The starting design was an 80-residue helical minibinder set against a BLUF domain-containing protein from Sphingobacteriaceae.

Target sequence: MYFLIYTSYAKSTNEQMLSVLLVQAREKNKACGITGMLLYVRGTFIQLIEGEQAQVKSLYKVIQRDERHLAPVVLMEGEIAERFFSNWSMGYKSISAEQLASEESYKCLNSPSEENKHEIIQLFRILLNEHANYLPVENSFR

Starting binder sequence: MTAEELAAVLKNSSDVDVVYRSSRRYLRDVRRDSPSATFRKRAEQMLNLVDIIRANVGDEDALARIKFGMMAFVLAVRSQ

The predicted pose of the binder on its target:
Amino acid sequence: MYFLIYTSYAKSTNEQMLSVLLVQAREKNKACGITGMLLYVRGTFIQLIEGEQAQVKSLYKVIQRDERHLAPVVLMEGEIAERFFSNWSMGYKSISAEQLASEESYKCLNSPSEENKHEIIQLFRILLNEHANYLPVENSFR
Amino acid sequence: MTAEELAAVLKNSSDVDVVYRSSRRYLRDVRRDSPSATFRKRAEQMLNLVDIIRANVGDEDALARIKFGMMAFVLAVRSQ
């Protein structure tokens, strides 16, 4: 199993554009056996995609050519024993500036873990666990 | 600049230019000093992204976006 996390700058975003992007991502991800999570803060994406290595790398090449965002940067990638978000063809959460500024969000930064090779996943889990509106599991075509 | 010093700036500053300049300083240090050629390249790419955000986005939104991206980048570098 392979994963890749990247960040990018959305060129122009609104609820309609994000809705179309999510529908397309979910359909394609189901067809390729990919699961993931998309976090969004005022036009910055941080996205995790996971699945078979060849499929993940192929999807990232498509993402790099996507005109809806700029300057994608891989933050982390590698092999994993099991998926982080197996129930989601593409989960989504919009994160407010207030939530991002919360003490809980900085907990990972203030408490380094030599045992956890994937500290960035803790940031995802912290931001997702503040009782945010997850997209329903029934929207996942896993 | 250390990851801990940048983390403190990200947490405590509401000044977009302080956050922007501190982020660039950290990224330039990673680009220069990281033992990972991969992370030296990623730091260069992240510099470009942070510069794009600062140039094209108003202060409040730029502050949030740079903080978000840099929190994730610091965690990624520490996990290498």

The binder's fourth helix carried much of the interface, laying Phe68, Met71 and Leu75 into a hydrophobic surface formed by the target's strands and helices. Its third helix crossed the strands around target Tyr9 and Val73, while its first met target Tyr106 and Leu109. All the structures here, and every gain, loss or tie, are computational estimates rather than measurements.

## Candidate 1: G69Y

Binder Gly69, in helix 4, only grazed target Ile46. In silico, replacing it with tyrosine lowered affinity. The ring packed against target Thr7, Thr44 and Ile46 and hydrogen-bonded to the backbone of Ser8 and Phe45, but binder Met46 and Leu49 lost their contacts with Thr7, and Leu49 also left Ser8. The tyrosine probably made room for itself at the expense of helix 3.

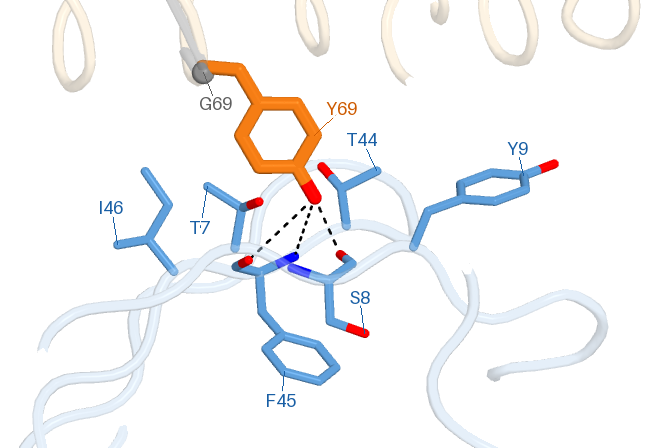
G69Y beside target Thr7, Ser8, Thr44, Phe45 and Ile46, with the old side chain in gray, the new one in orange and target residues in blue. Dashes in these pictures mark polar contacts in a single prediction; some don't hold up in repeat predictions, and the text doesn't count them.

## Candidate 2: A72V

A turn further along, binder Ala72 rested on target Ile120. The valine variant was classed as reducing predicted affinity. It added contacts with target Ile46 and Leu75, yet binder Leu49 left target Thr7, and binder Ser79 lost its hydrogen bond to target Glu119. A branched side chain may have kept the helix from seating as closely.

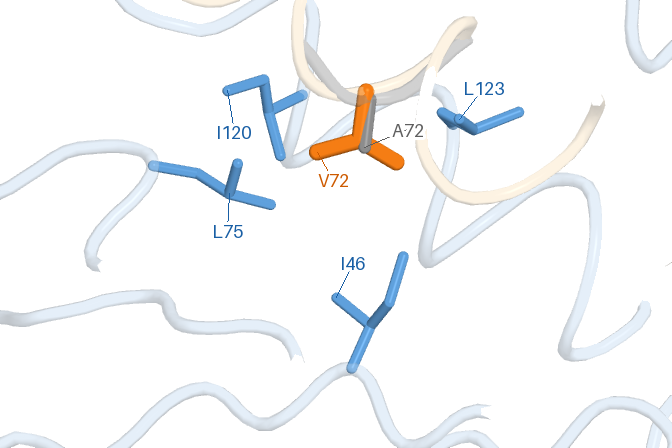
A72V with target Ile46, Leu75, Ile120 and Leu123.

## Candidate 3: R42L

Binder Arg42, in helix 3, hydrogen-bonded to the backbone of target Val74 and Leu75, packed on Val74 and formed a salt bridge with Glu77. Leucine here was expected to weaken the complex severely. No reliable binding mode emerged, plausibly because leucine offers neither the charge nor the hydrogen-bond donors that this strand accepted.

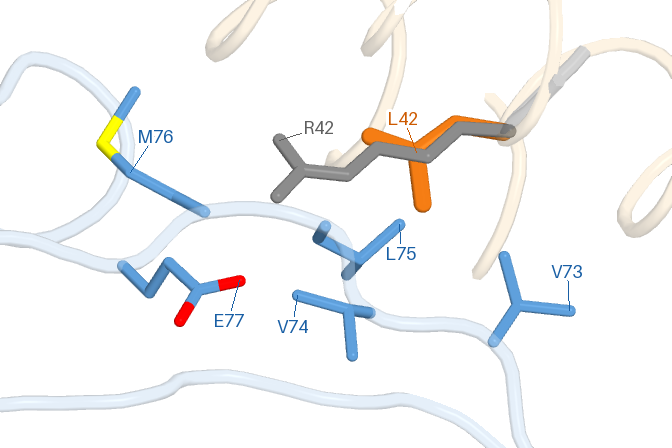
R42L laid onto the earlier design's pose, beside target Val73 through Glu77.

## Candidate 4: L10S

Binder Leu10, in helix 1, made a backbone hydrogen bond with target Tyr106. With serine introduced, predicted binding weakened sharply. The variant could not be placed on the target with confidence. Serine keeps the same backbone, so that bond does not explain the loss; the leucine side chain may have helped hold helix 1 in position.

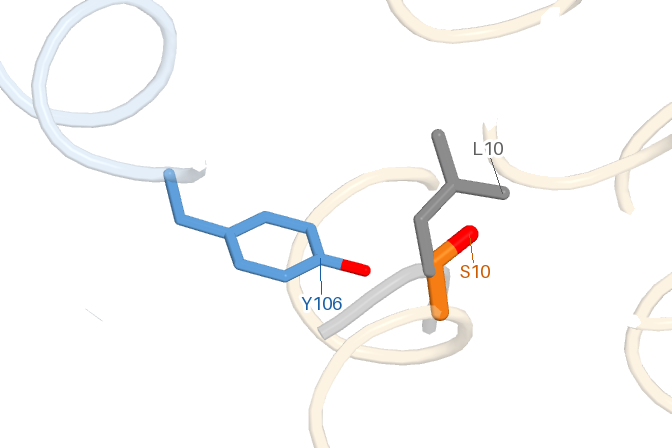
L10S laid onto the earlier design's pose, next to target Tyr106.

## Candidate 5: F68W

Binder Phe68 sat among target Leu39, Val41, Thr44, Ile46 and Leu100. The tryptophan mutant was predicted to bind far less avidly than the best design so far. Its position on the target was left uncertain, which suggests that a pocket suited to a phenyl ring could not take the larger indole.

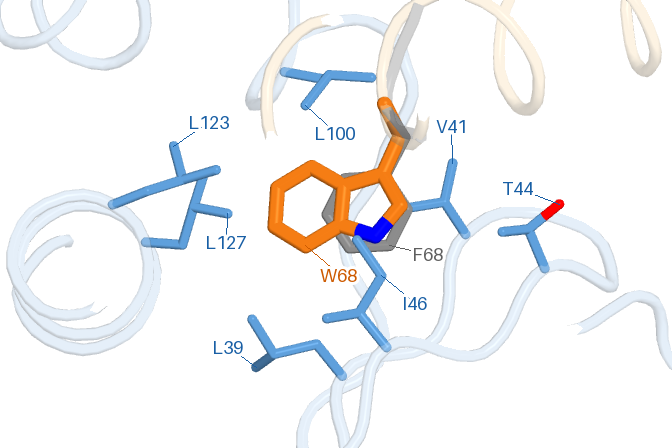
F68W laid onto the earlier design's pose, among target Leu39, Val41, Thr44, Ile46 and Leu100.

## Candidate 6: S79W

Near the end of helix 4, binder Ser79 hydrogen-bonded to the backbone of target Lys117 and Glu119. In silico, tryptophan left affinity about the same, and serine was kept. The new residue packed on target Asn116 and Lys117 and bonded to the Asn116 backbone, apparently trading one set of loop contacts for another of similar worth.

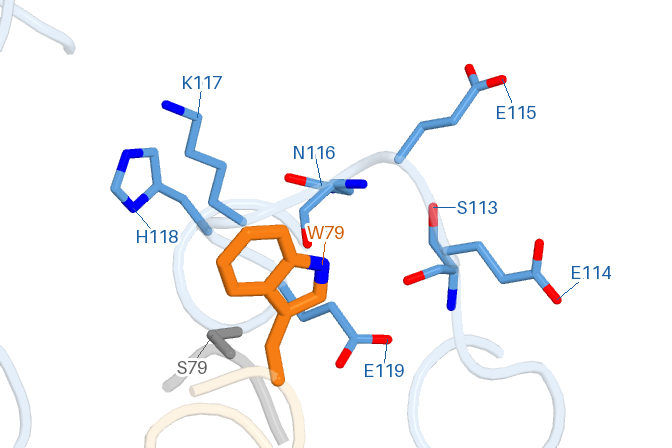
S79W beside the target segment from Ser113 to Glu119.

## Candidate 7: A7D

Binder Ala7, in helix 1, packed on target Leu109. Aspartate came out as strongly affinity-reducing in the prediction. It made a backbone hydrogen bond with target Tyr106, but the Leu109 contact disappeared, as did binder Leu10's bond to Tyr106 and some packing farther away. A carboxylate is a poor neighbor for leucine and may have shifted the helix.

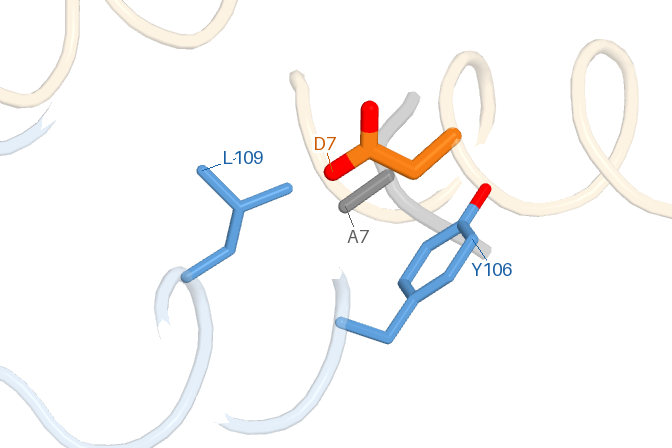
A7D with target Tyr106 and Leu109.

## Candidate 8: A76M

Binder Ala76, in helix 4, lay against target Leu75. Methionine was expected to weaken the complex greatly. It found no partner beyond that leucine, while contacts shifted across the interface: binder Lys11 reached target Asn110, for instance, but binder Met71 left target Leu100 and binder Leu10 lost its bond to target Tyr106. The added length probably nudged the whole binder out of place.

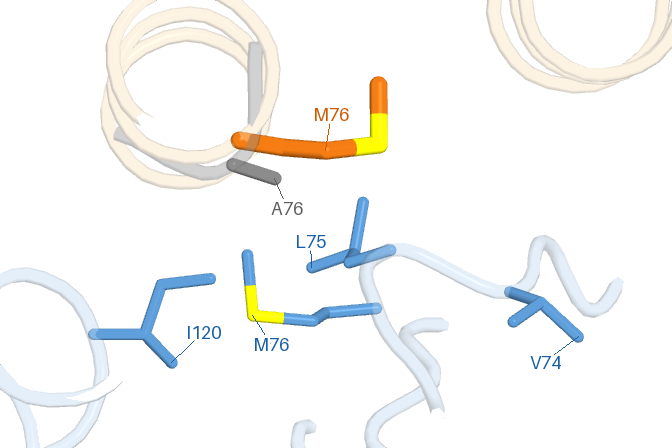
A76M with target Val74, Leu75, Met76 and Ile120.

## Candidate 9: A37P

Binder Ala37, at the start of helix 3, had no persistent contact with the target. With proline there, predicted binding stayed about the same, and the substitution was not retained. Proline made no lasting contact either, and it is often tolerated in a helix's first turn.

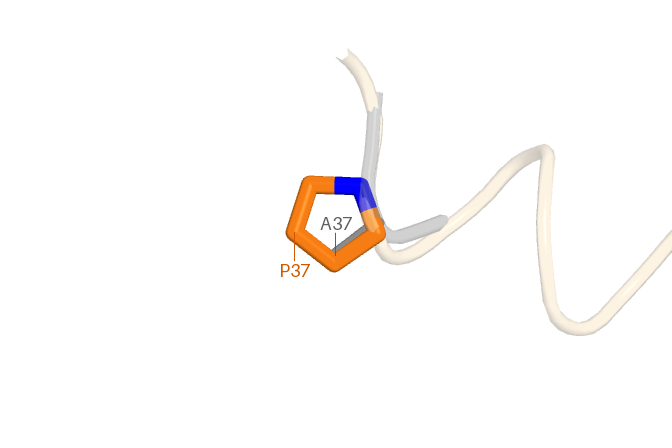
A37P, with no target residue close enough to draw.

## Candidate 10: E60M

Binder Glu60, in helix 4, packed against the target's own Arg42 and formed a salt bridge with it. The methionine mutant was predicted to bind about as avidly as the best design so far, which remained the starting sequence. Met60 had no steady partner, and binder Ser79 lost its bond to target Lys117. The salt bridge seemed dispensable, perhaps because binder Asp61 paired with the same arginine.

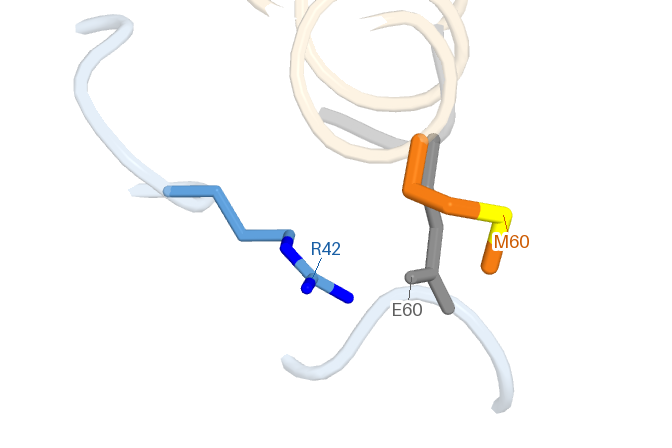
E60M next to target Arg42.

## Candidate 11: G69A

This substitution returned to binder Gly69 and its glancing contact with target Ile46. In silico, alanine raised affinity, and G69A became the best design so far. The methyl group only brushed target Thr7, Thr44 and Ile46, while binder Leu49 lost target Val73 and binder Arg65 lost target Tyr9, so the contacts alone do not explain the gain. Alanine may have steadied the helix and filled a gap too small for tyrosine.

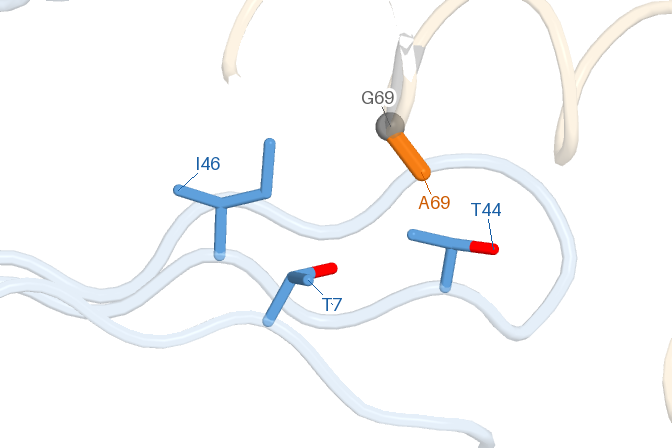
G69A with target Thr7, Thr44 and Ile46.

## Candidate 12: R42G

With Ala69 in place, binder Arg42 still packed on target Val74, bonded to its backbone and paired with Glu77. Glycine was classed as severely reducing predicted affinity. As with leucine, no trustworthy pose was found. The two results together suggest that the arginine's polar interactions mattered, and that hydrophobic bulk could not replace them.

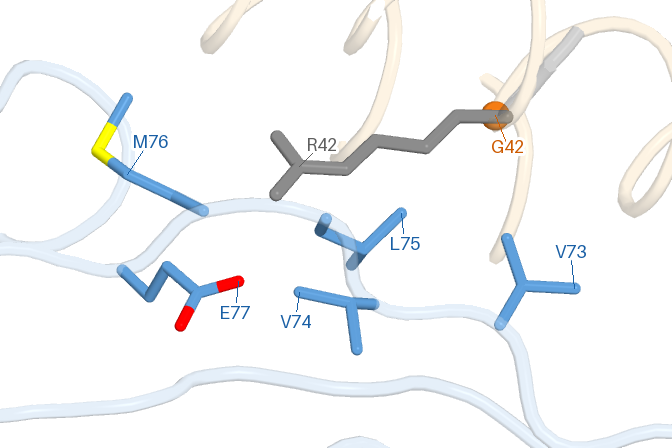
R42G laid onto the earlier design's pose, beside target Val73 through Glu77.

## Candidate 13: L49I

Binder Leu49, in helix 3, packed on target Thr7, Ser8, Tyr9 and Ala71. Isoleucine was expected to weaken the complex by a large margin. It kept Ala71 and picked up target Val73 but lost the whole stretch from Thr7 to Tyr9, and binder Asp61 stopped packing on target Arg42. The two side chains are isomers, so shape was the likely cause: isoleucine branches closer to the backbone.

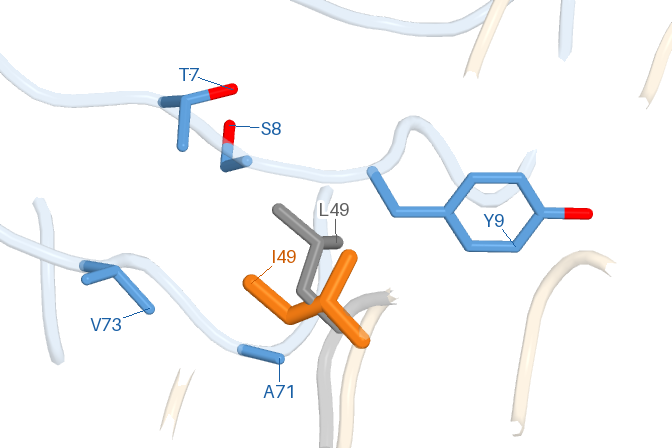
L49I with target Thr7, Ser8, Tyr9, Ala71 and Val73.

## Candidate 14: A64L

Binder Ala64, in helix 4, made only light contact with target Val41, Arg42, Ala97 and Leu100. With leucine introduced, predicted binding hardly changed, and alanine stayed. Leu64 packed on target Arg42, Ala97 and Leu100, and binder Arg65 gained contacts with target Tyr9, Gly43 and Thr44. There was evidently room, though the contacts do not reveal why filling it brought no benefit.

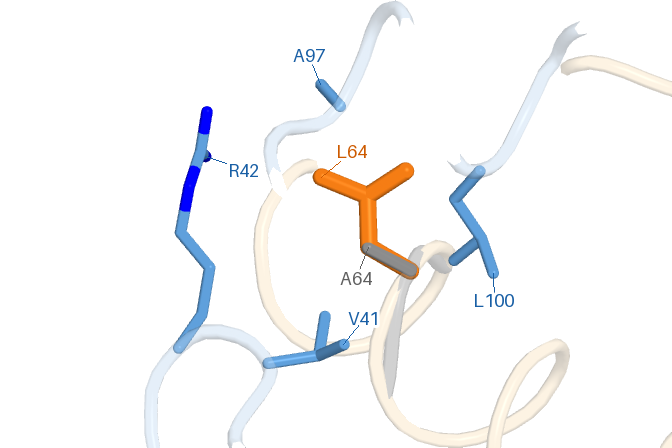
A64L with target Val41, Arg42, Ala97 and Leu100.

## Candidate 15: M71E

Binder Met71 reached among target Leu100, Ser105, Tyr106, Leu109 and Leu123. The glutamate mutant was predicted to bind much less avidly than the best design so far. No dependable complex could be modelled, most likely because burying a charge in this largely hydrophobic pocket cost too much.

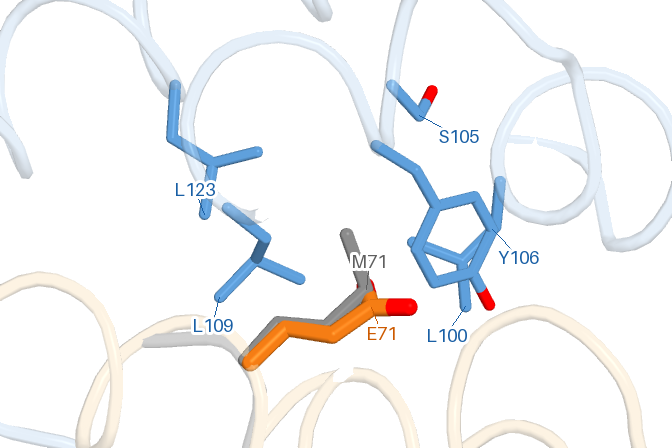
M71E laid onto the earlier design's pose, among target Leu100, Ser105, Tyr106, Leu109 and Leu123.

## Candidate 16: R65G

Binder Arg65, in helix 4, packed along target Arg42, Gly43 and Thr44 and hydrogen-bonded to the Arg42 backbone. In silico, glycine raised affinity, and it was carried forward alongside G69A. Gly65 merely skimmed target Val41 and Thr44, but binder Asn56 now packed on target Tyr9, binder Leu10 on target Tyr106, and binder Leu49 once again on target Val73. Binder Val74 gave up target Leu109. Removing a bulky positive side chain from beside the target's arginine may have relieved crowding or repulsion and let the other helices settle.

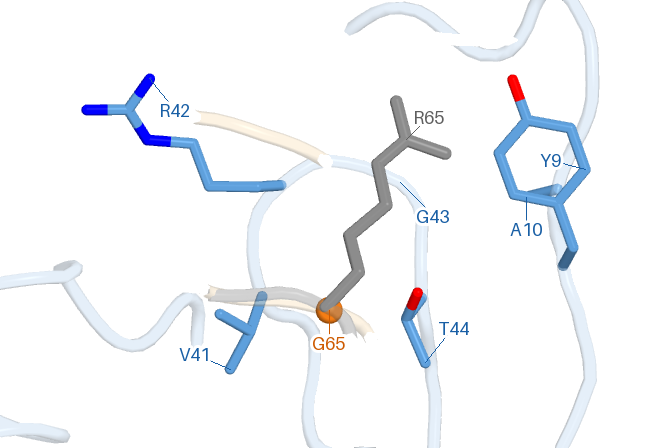
R65G with target Tyr9, Val41, Arg42, Gly43 and Thr44.

## The final design

The best design overall was R65G/G69A, with a confidently modelled interface and predicted binding far better than that of the starting design.

Final binder sequence: MTAEELAAVLKNSSDVDVVYRSSRRYLRDVRRDSPSATFRKRAEQMLNLVDIIRANVGDEDALAGIKFAMMAFVLAVRSQ

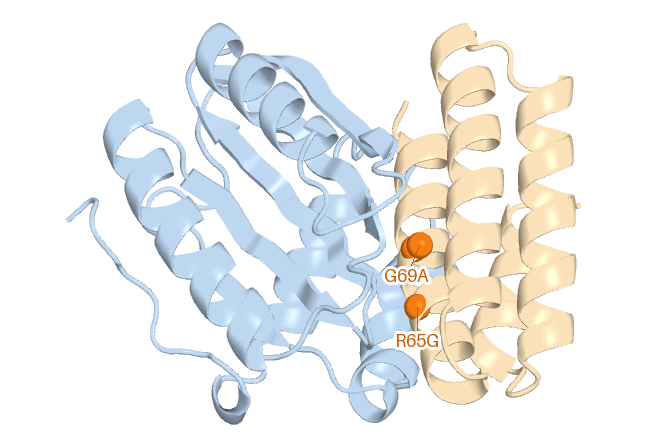
The whole final complex, with the target in pale blue, the binder in pale orange and the substitutions R65G/G69A as orange spheres.

## What this target wants

The predictions favor a hydrophobic face on helix 4, with phenylalanine at binder position 68 and methionine at 71 filling the pockets on either side of target Leu100. Binder Leu75 packed nearby and Arg78 paired with target Glu119, though neither was varied. On helix 3, they favor arginine at 42, for the target strand from Val74 to Glu77, and leucine at 49, against target Thr7 to Tyr9. On helix 1, alanine at 7 and leucine at 10 fared better than the polar replacements tried.

Around those anchors, the models prefer small residues: glycine at binder position 65 and alanine at 69, 72 and 76. Positions 37, 60, 64 and 79 each tolerated a substitution without predicted gain. The things to avoid are charges against the hydrophobic surface, reshaped anchors, and added bulk where helix 4 lies close to the target, since new local contacts there came with losses elsewhere.